# Side-chain changes in a minibinder against an HTH merR-type domain

The target is an HTH merR-type domain-containing protein from the Microgenomates group, possibly just one domain of it.

Target sequence: MIQGKKALKINDLPDLLTVREVAEILRVSPLTIKRWGKRGKLTPIRINSRGDRRYKKTAVLWLLGIQPDGE

Starting binder: PPPPSLADQFDANLEAMRAAVIALVRANGGDVTVEEIQNAIAPFYPKFKELDRLMTAEEERERRRAGIAGGKQQQQQ

Co-folded model of the target and the binder:
């Protein structure tokens, strides 16, 4: 199959994404993604004290300006 | 007045990227692929890369200055 993230509709992404997955989708470095978090633009979910992060698909869409109609 | 900070430029680049994605979504009726998103944001990647380097260097320089003068100038934040 296609290495599917590029052919997928954005709304069909997993509900929860790792830093690497977000970096692959947006083609930015993990550093950029972490800076967005520090600046309040893309708030991560921390899953342990080691700094492992997850990002809600909805937060990524919000970062990109993609919103449901009226929502 | 000083020029926009690296942080201001970083935020501005994000806002410009968001505008490009909003335009893409409107043009496609809200049903866009990852590839289409990537193409729309590709023009903004070089600036994020540049700013990441510059901001890292600034943070390192500031850390070194704070270490040298750390006993008296921590009021900067």
């Amino acid at each position: 199959m296609i290495q599917g993230k590029k052919a997928l509709k954005i709304n069909d992404l997993p509900d929860l994404l790792t830093v690497r997955e977000v970096a692959e989708i947006l083609r930015v470095s993990p550093l950029t993604i972490k800076r967005w978090g520090k600046r309040g633009k893309l708030t991560p979910i921390r899953i342990n004290s080691r700094g492992d992060r997850r990002y809600k698909k909805t937060a990524v869409l919000w970062l990109l300006g993609i919103q449901p109609d009226g929502e | 007045p000083p020029p926009p900070s690296l942080a201001d430029q970083f935020d501005a680049n994000l806002e410009a990227m968001r505008a490009a994605v909003i335009a893409l979504v409107r043009a496609n009726g809200g049903d866009v692929t990852v590839e289409e998103i990537q193409n729309a944001i590709a023009p903004f990647y070089p600036k994020f890369k540049e700013l990441d380097r510059l901001m890292t260097a600034e943070e390192e320089r500031e850390r070194r200055r704070a270490g040298i003068a750390g006993g008296k100038q921590q009021q900067q934040q």

All structures and binding outcomes here are computed predictions, not measurements.

## Design 1: T33D

Binder Thr33 sits in the loop between helices 1 and 2, against the target's Ala7, Leu8 and Lys9. Aspartate here is predicted to be neutral, and the starting design stays. Asp33 forms a salt bridge with Lys9 but lets go of Ala7 and Leu8, so the new charge pair may only repay the lost packing.

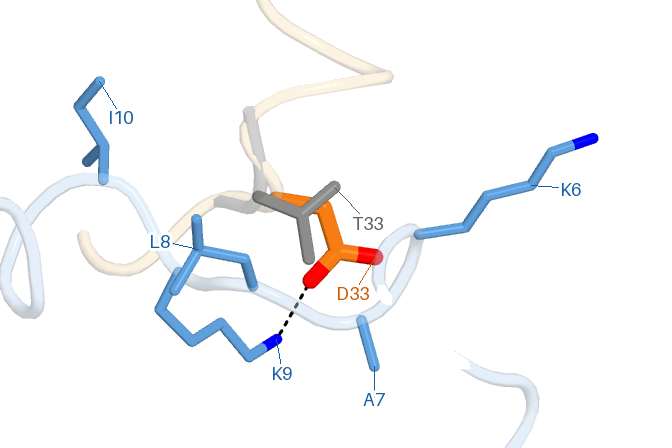
T33D beside target Ala7, Leu8 and Lys9, with the old side chain gray, the new one orange and target residues blue. The close-ups each come from a single predicted structure, whose polar contacts are dashed; a bond that most other predictions lack is treated as absent in the text.

## Design 2: A7E, T33S and V34L

The binder's Ala7, in helix 1, grazes target Arg39. Thr33 lies along target residues 7 to 9, and Val34, in helix 2, meets target Leu8 and Ile25. The design scores level with the start and is not kept.

Glu7 rests on Arg39 and Leu34 reaches target Ile10, but Ser33 makes little contact and binder Val32 loses its backbone hydrogen bond to Ile10. The gains and losses plausibly cancel.

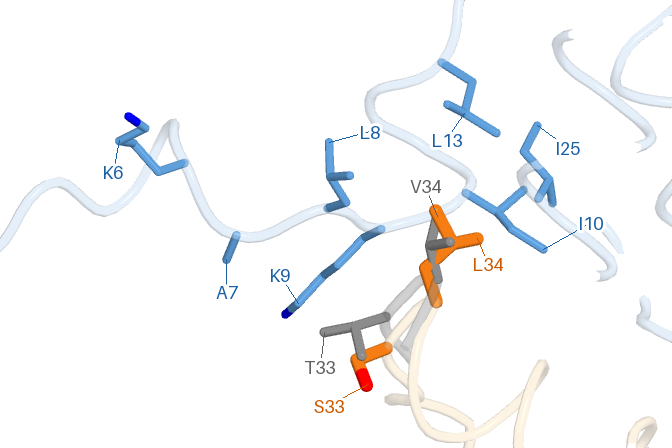
V34L and T33S with target Leu8, Lys9, Ile10 and Ile25.

## Design 3: A7Q, T33I and E35K

Binder Ala7, near target Arg39, and Thr33, on the target's loop, now change along with Glu35. That helix 2 residue lies against target Lys6 and pairs with its backbone. The combination is expected to hurt and is dropped.

Gln7 contacts Arg39 and Ile33 keeps threonine's partners, while Lys35 has no lasting contact. Repulsion between Lys35 and target Lys6 is a reasonable suspect, although that change is not tested alone.

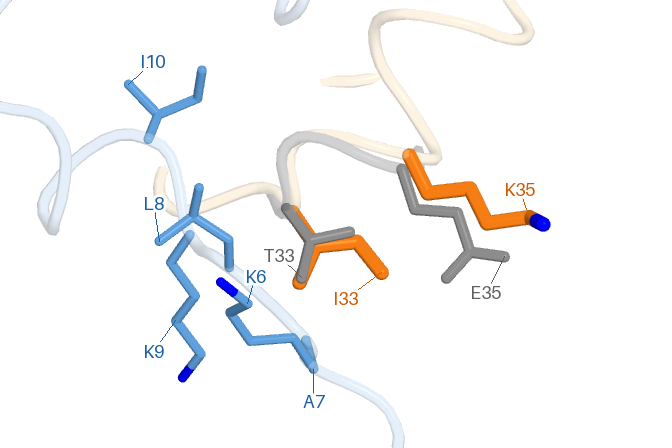
T33I and E35K along the target segment from Lys6 to Ile10.

## Design 4: Q38E

Gln38, in binder helix 2, hydrogen-bonds to the backbone of target Glu24 and Ile25 and leans on Ile25 and Arg27. Glutamate scores below the start, so glutamine stays.

Glu38 finds a salt bridge with target Lys6 but loses the backbone bonds. A glutamine amide can donate hydrogen bonds to carbonyl oxygens and a charged carboxylate cannot, which probably explains why such a similar shape is a poor substitute.

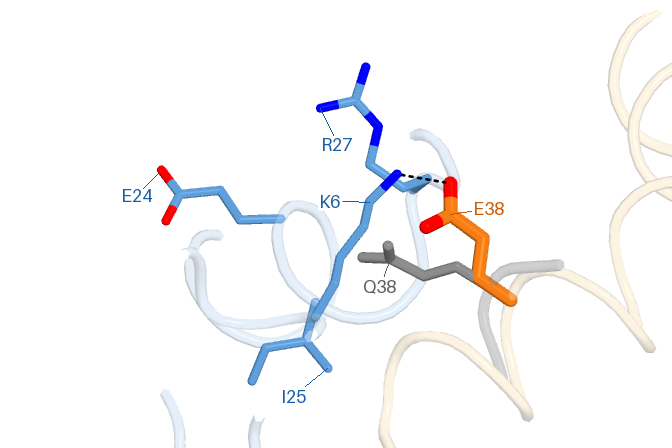
Q38E among target Lys6, Glu24, Ile25 and Arg27.

## Design 5: I37L

From binder helix 2, Ile37 only brushes a hydrophobic patch of target Ile10, Leu26, Leu64 and Ile66. Leucine is predicted to be tolerated, with no gain to carry forward. It settles more closely against Ile10 and Leu64, which suggests that a snugger fit here adds little.

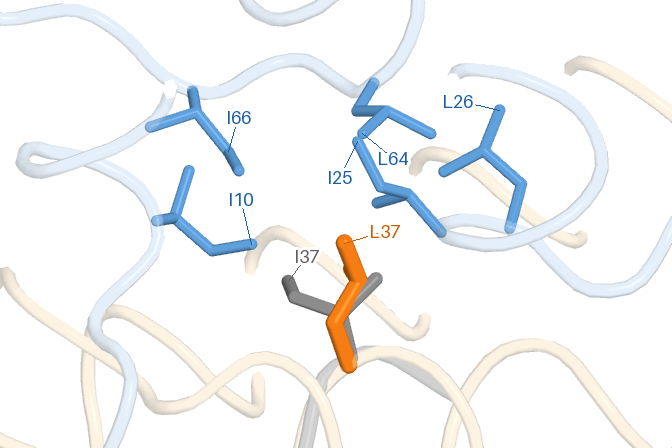
I37L facing target Ile10, Leu26, Leu64 and Ile66.

## Design 6: R18K, V34H and Y45M

Arg18, in binder helix 1, hydrogen-bonds to the backbone of target Trp62 and Leu63. On helix 2, Val34 touches target Leu8 and Ile25, and Tyr45 covers target Arg27 and Val28. Together the changes score about the same as the start, which remains the best design so far.

Lys18 gives up arginine's hydrogen bonds and Met45 holds only Val28. His34 keeps its backbone bond to Leu8 and adds target Ala7. Gains elsewhere, including a salt bridge from binder Asp11 to target Lys41, may offset the losses.

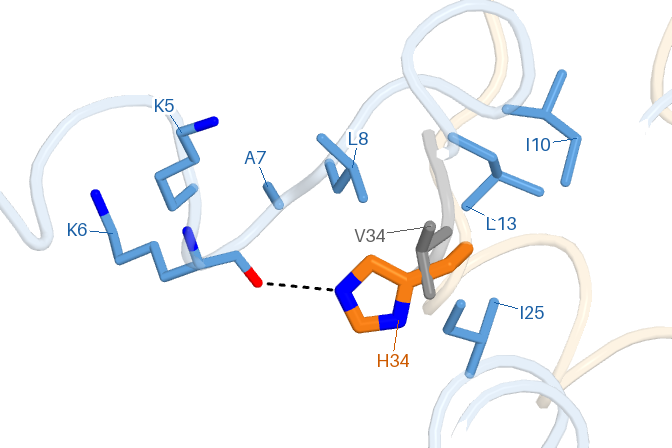
V34H next to target Ala7, Leu8 and Ile25.

## Design 7: D11E

Asp11, in binder helix 1, forms a salt bridge with target Arg39. Lengthening it to glutamate is predicted to be damaging, and the change is discarded. Glu11 pairs with target Lys41 instead, and neighboring binder Phe10 loses touch with target Thr32. Since the charge is unchanged, the placement of the carboxylate seems to matter.

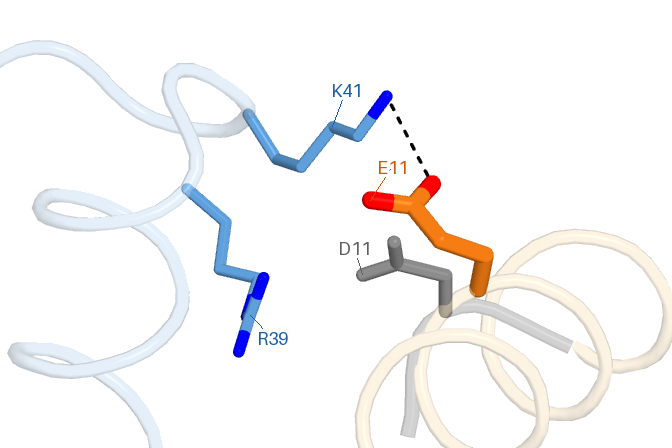
D11E with target Arg39 and Lys41.

## Design 8: F10Y, R18K and M55I

Phe10, in binder helix 1, nestles among target Thr32, Arg35, Trp36 and Arg39. Arg18 bonds to the target backbone at Trp62 and Leu63, and Met55, in helix 2, lies against target Arg35. This design scores below the start and is set aside.

Tyr10 loses Thr32, Lys18 loses the hydrogen bonds, and Ile55 hardly reaches Arg35. R18K also appears in the neutral design 6, which points tentatively toward the other two changes.

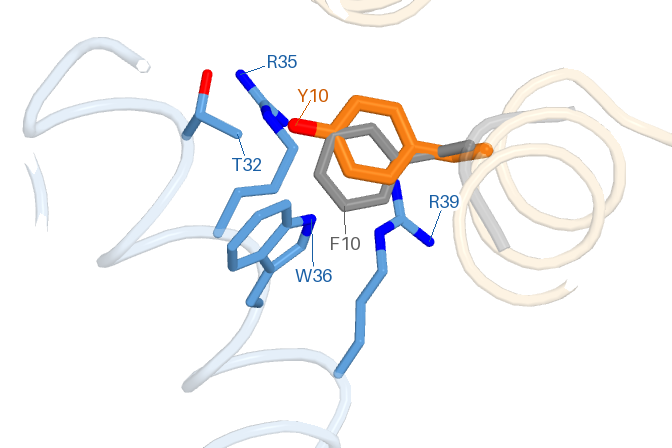
F10Y among target Thr32, Arg35, Trp36 and Arg39.

## Design 9: D11K, R18W and T33Q

These changes replace binder Asp11, the partner of target Arg39; Arg18, which bonds to target Trp62 and Leu63; and Thr33, beside target Lys9. The set is expected to hurt badly and is not kept.

The binder cannot be placed reliably on the target, so there are no new contacts to read. Lysine near target Arg39 and Lys41 could be repelled, and tryptophan might crowd its neighbors, but neither effect is isolated.

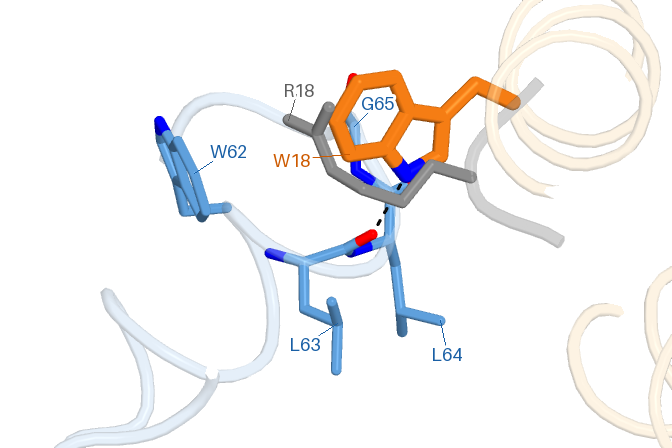
R18W with target Trp62, Leu63, Leu64 and Gly65.

## Design 10: Y45W

Tyr45, midway along binder helix 2, rests on Arg27 and Val28 in a target loop. Tryptophan is predicted to be advantageous, making this the best design so far, and Y45W is carried forward.

Trp45 keeps Arg27, trades Val28 for target Leu26, and hydrogen-bonds to the Leu26 backbone. The indole offers a broad packing face and an NH donor, which probably reaches a carbonyl that the tyrosine hydroxyl does not.

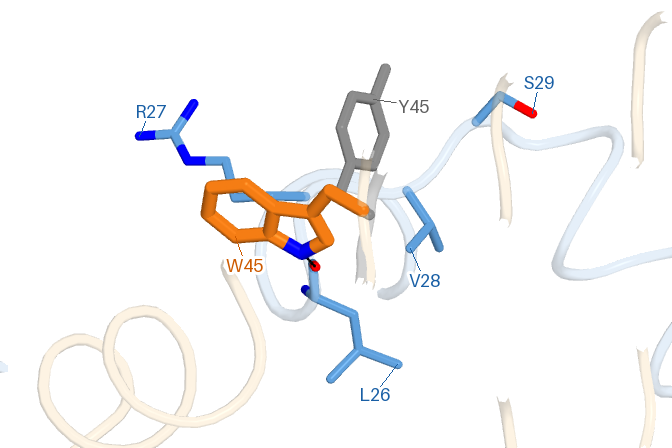
Y45W beside target Leu26, Arg27, Val28 and Ser29.

## Design 11: A23R, W45Q and G71D

Binder Ala23, in helix 1, and Gly71, in the tail, make no persistent target contact, while Trp45 holds target Leu26 and Arg27. The design scores on a par with the best design so far, so Trp45 stays and none of the changes is adopted.

Arg23 and Asp71 remain off the interface. Gln45 packs less but preserves the hydrogen bond to Leu26, supporting the idea that this bond matters more than ring size.

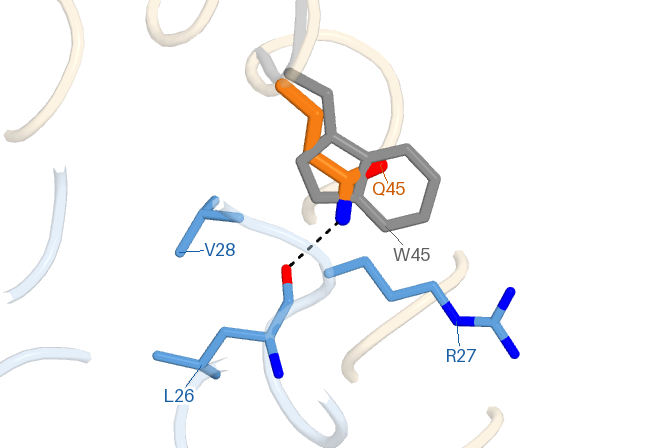
W45Q against target Leu26, Arg27 and Val28.

## Design 12: D11T, R18K and F48I

In the best design so far, binder Asp11 pairs with target Arg39 and Arg18 bonds to the backbone of target Leu63. Phe48, in helix 2, presses on target Thr32 and Trp36. Changing all three is predicted to be severely damaging, and none is retained.

Thr11 disengages, Lys18 packs without the hydrogen bond, and Ile48 only skims Trp36. Binder Phe10 also comes away from target Thr32, Arg35 and Arg39. The likely problem is a general loosening along this target helix, with no single change clearly responsible.

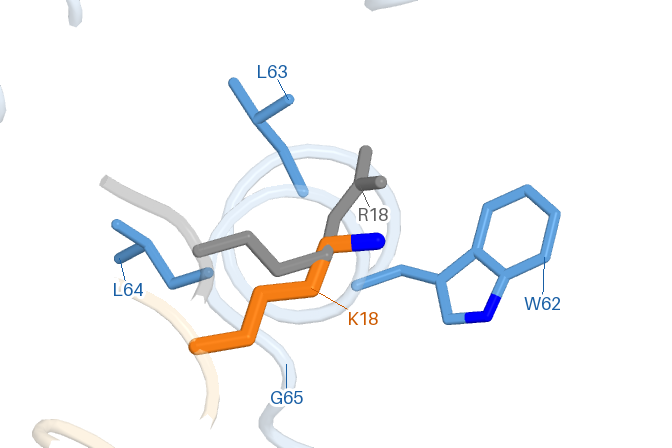
R18K near target Trp62, Leu63, Leu64 and Gly65.

## Design 13: F10H, L14A and I37V

On binder helix 1, Phe10 touches target Thr32, Arg35, Trp36 and Arg39, and Leu14 touches target Trp36, Lys41 and Leu63. Binder Ile37 borders the hydrophobic patch around target Ile10. The result scores above the best design so far and replaces it, so all three changes join Y45W.

His10 keeps only Arg35, Ala14 keeps only Lys41, and Val37 stays in marginal contact. Meanwhile binder Glu15 gains a salt bridge with Lys41, Asp11 packs against that lysine, and Met17 reaches target Leu63. Smaller side chains may let helix 1 settle differently, but the contacts explain the gain only partly and cannot assign it to one change.

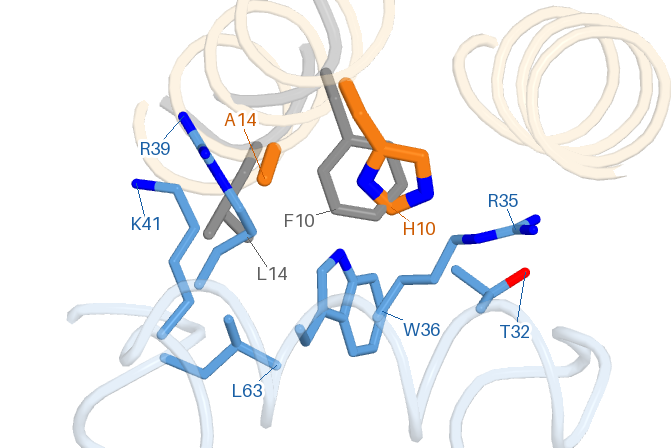
F10H and L14A with target Arg35, Trp36, Arg39, Lys41 and Leu63.

## Design 14: A7P, V25T and G71D

Binder Ala7 now rests on target Arg39. Val25, late in helix 1, lightly touches target Ile66, and Gly71 has no stable partner. The changes are expected to make no real difference and are left out. Pro7 retains Arg39, Thr25 sits closer against Ile66, and Asp71 stays free. Proline is probably accommodated because it falls near the beginning of the helix.

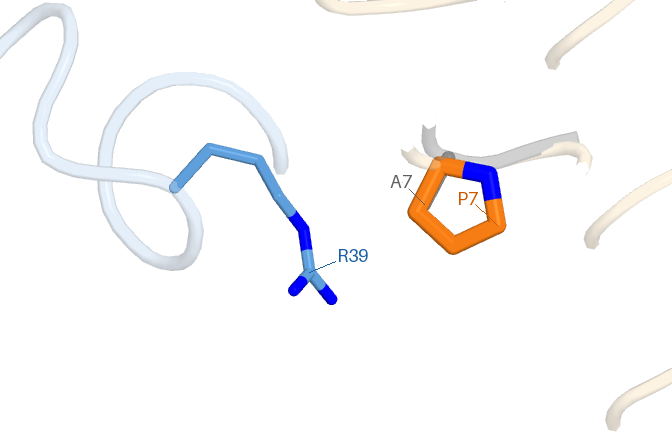
A7P beside target Arg39.

## Design 15: V25T

Binder Val25, with its glancing contact to target Ile66, now changes alone. Threonine scores level with the best design so far and is not adopted. It too only grazes Ile66, so this peripheral site seems indifferent to swapping a methyl for a hydroxyl.

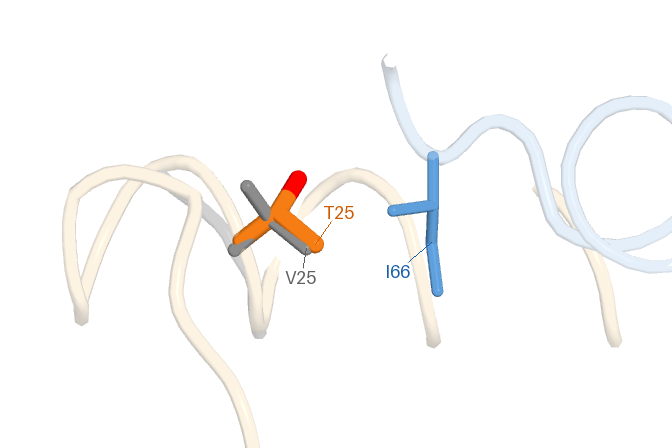
V25T next to target Ile66.

## Design 16: M55I

Binder Met55 lies against target Arg35, which binder Asp52, Thr56 and Glu59 also engage. Isoleucine scores far below the best design so far, so methionine stays.

No dependable bound arrangement emerges. A shorter, beta-branched side chain may fit poorly where flexible methionine follows the arginine, unsettling the surrounding polar network. That agrees with the weak Ile55 contact in design 8, though it leaves the size of the drop unexplained.

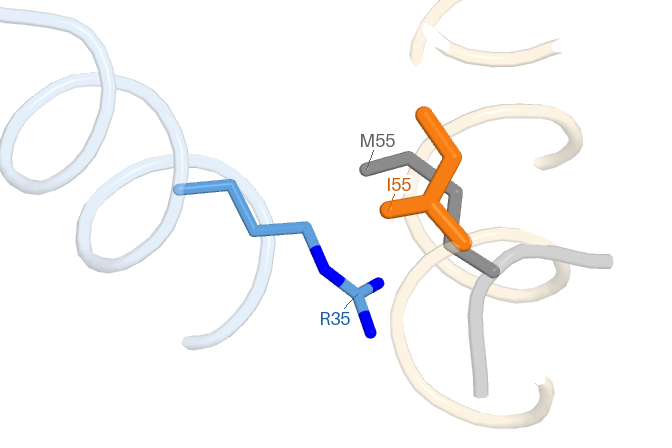
M55I near target Arg35, with the variant superimposed on the earlier design's pose.

## Design 17: V34Y

Binder Val34 pairs with the backbone of target Leu8 and fits against Leu8 and Ile25. Tyrosine is expected to hurt and is rejected.

Tyr34 keeps the backbone bond and spreads over target Ile2, Leu8, Lys9, Ile10 and Leu13, but leaves Ile25. Leucine and histidine both retain Ile25 in neutral combinations, so that contact may be worth more than wider coverage.

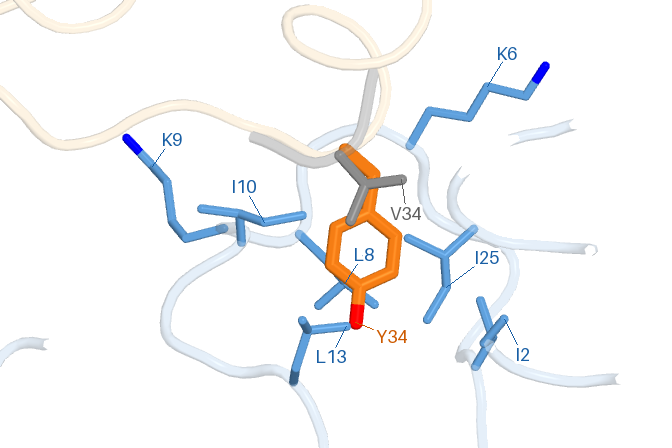
V34Y among target Ile2, Leu8, Ile10, Leu13 and Ile25.

## Design 18: G71D

Gly71, in the binder's tail, has no regular contact with the target. Aspartate is predicted to be tolerated without benefit, and glycine stays. Asp71 finds no partner either, presumably because it lies away from the interface.

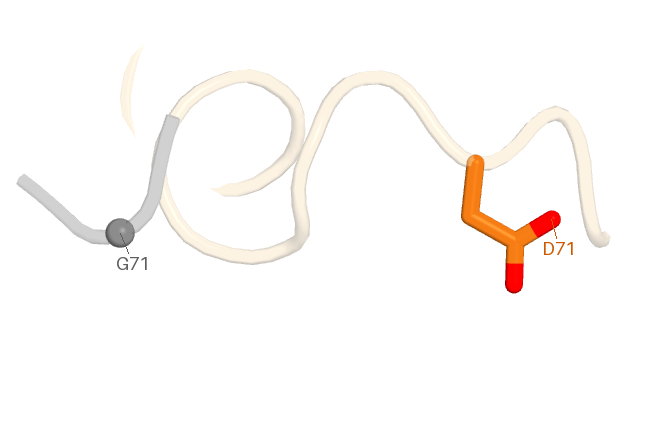
G71D, with the old binder superimposed on the new pose and no target residue near enough to draw.

## The resulting binder

The best design overall is design 13, which carries F10H, L14A, I37V and Y45W. It scores above the start, and its interface is predicted with confidence.

Final sequence: PPPPSLADQHDANAEAMRAAVIALVRANGGDVTVEEVQNAIAPFWPKFKELDRLMTAEEERERRRAGIAGGKQQQQQ

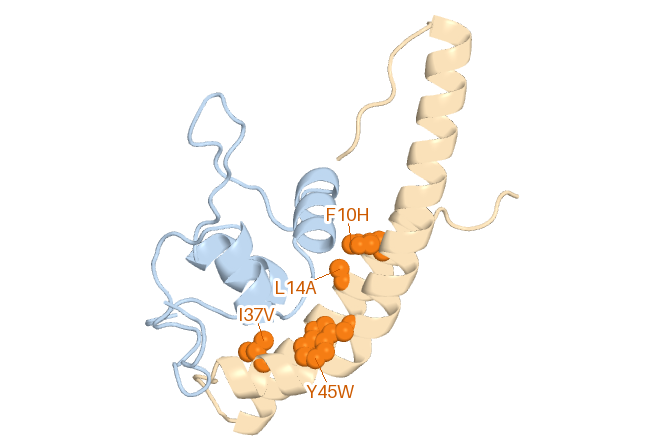
The whole final complex, with the target pale blue, the binder pale orange and side chains that differ from the start as orange spheres.

## What this target wants from a binder

The predictions favor well-placed acids facing the target's basic residues. Binder Asp8 and Asp11 pair with Arg39, Glu15 with Lys41, and Asp52 and Glu59 with Arg35, which also has Met55 alongside. Nearby, binder Met17 and Phe48 cover target Trp36. The smaller His10, Ala14 and Val37 are favored as a set.

They also favor hydrogen bonds to the target's backbone. Binder position 38 prefers glutamine's amide, and position 45 a donor that reaches target Leu26, such as tryptophan or possibly glutamine. Binder Val32, Val34 and Glu35 pair backbone to backbone with target Ile10, Leu8 and Lys6, and position 34 seems to need a side chain that still meets target Ile25.

The changes to avoid, each predicted to hurt alone, are D11E, Q38E, V34Y and especially M55I. Every design that replaces Asp11 scores lower, while E35K, F10Y, R18W and F48I are suspect only from combinations. The individual changes tried at binder positions 25, 33, 37 and 71 are predicted to matter little, even when they add a contact.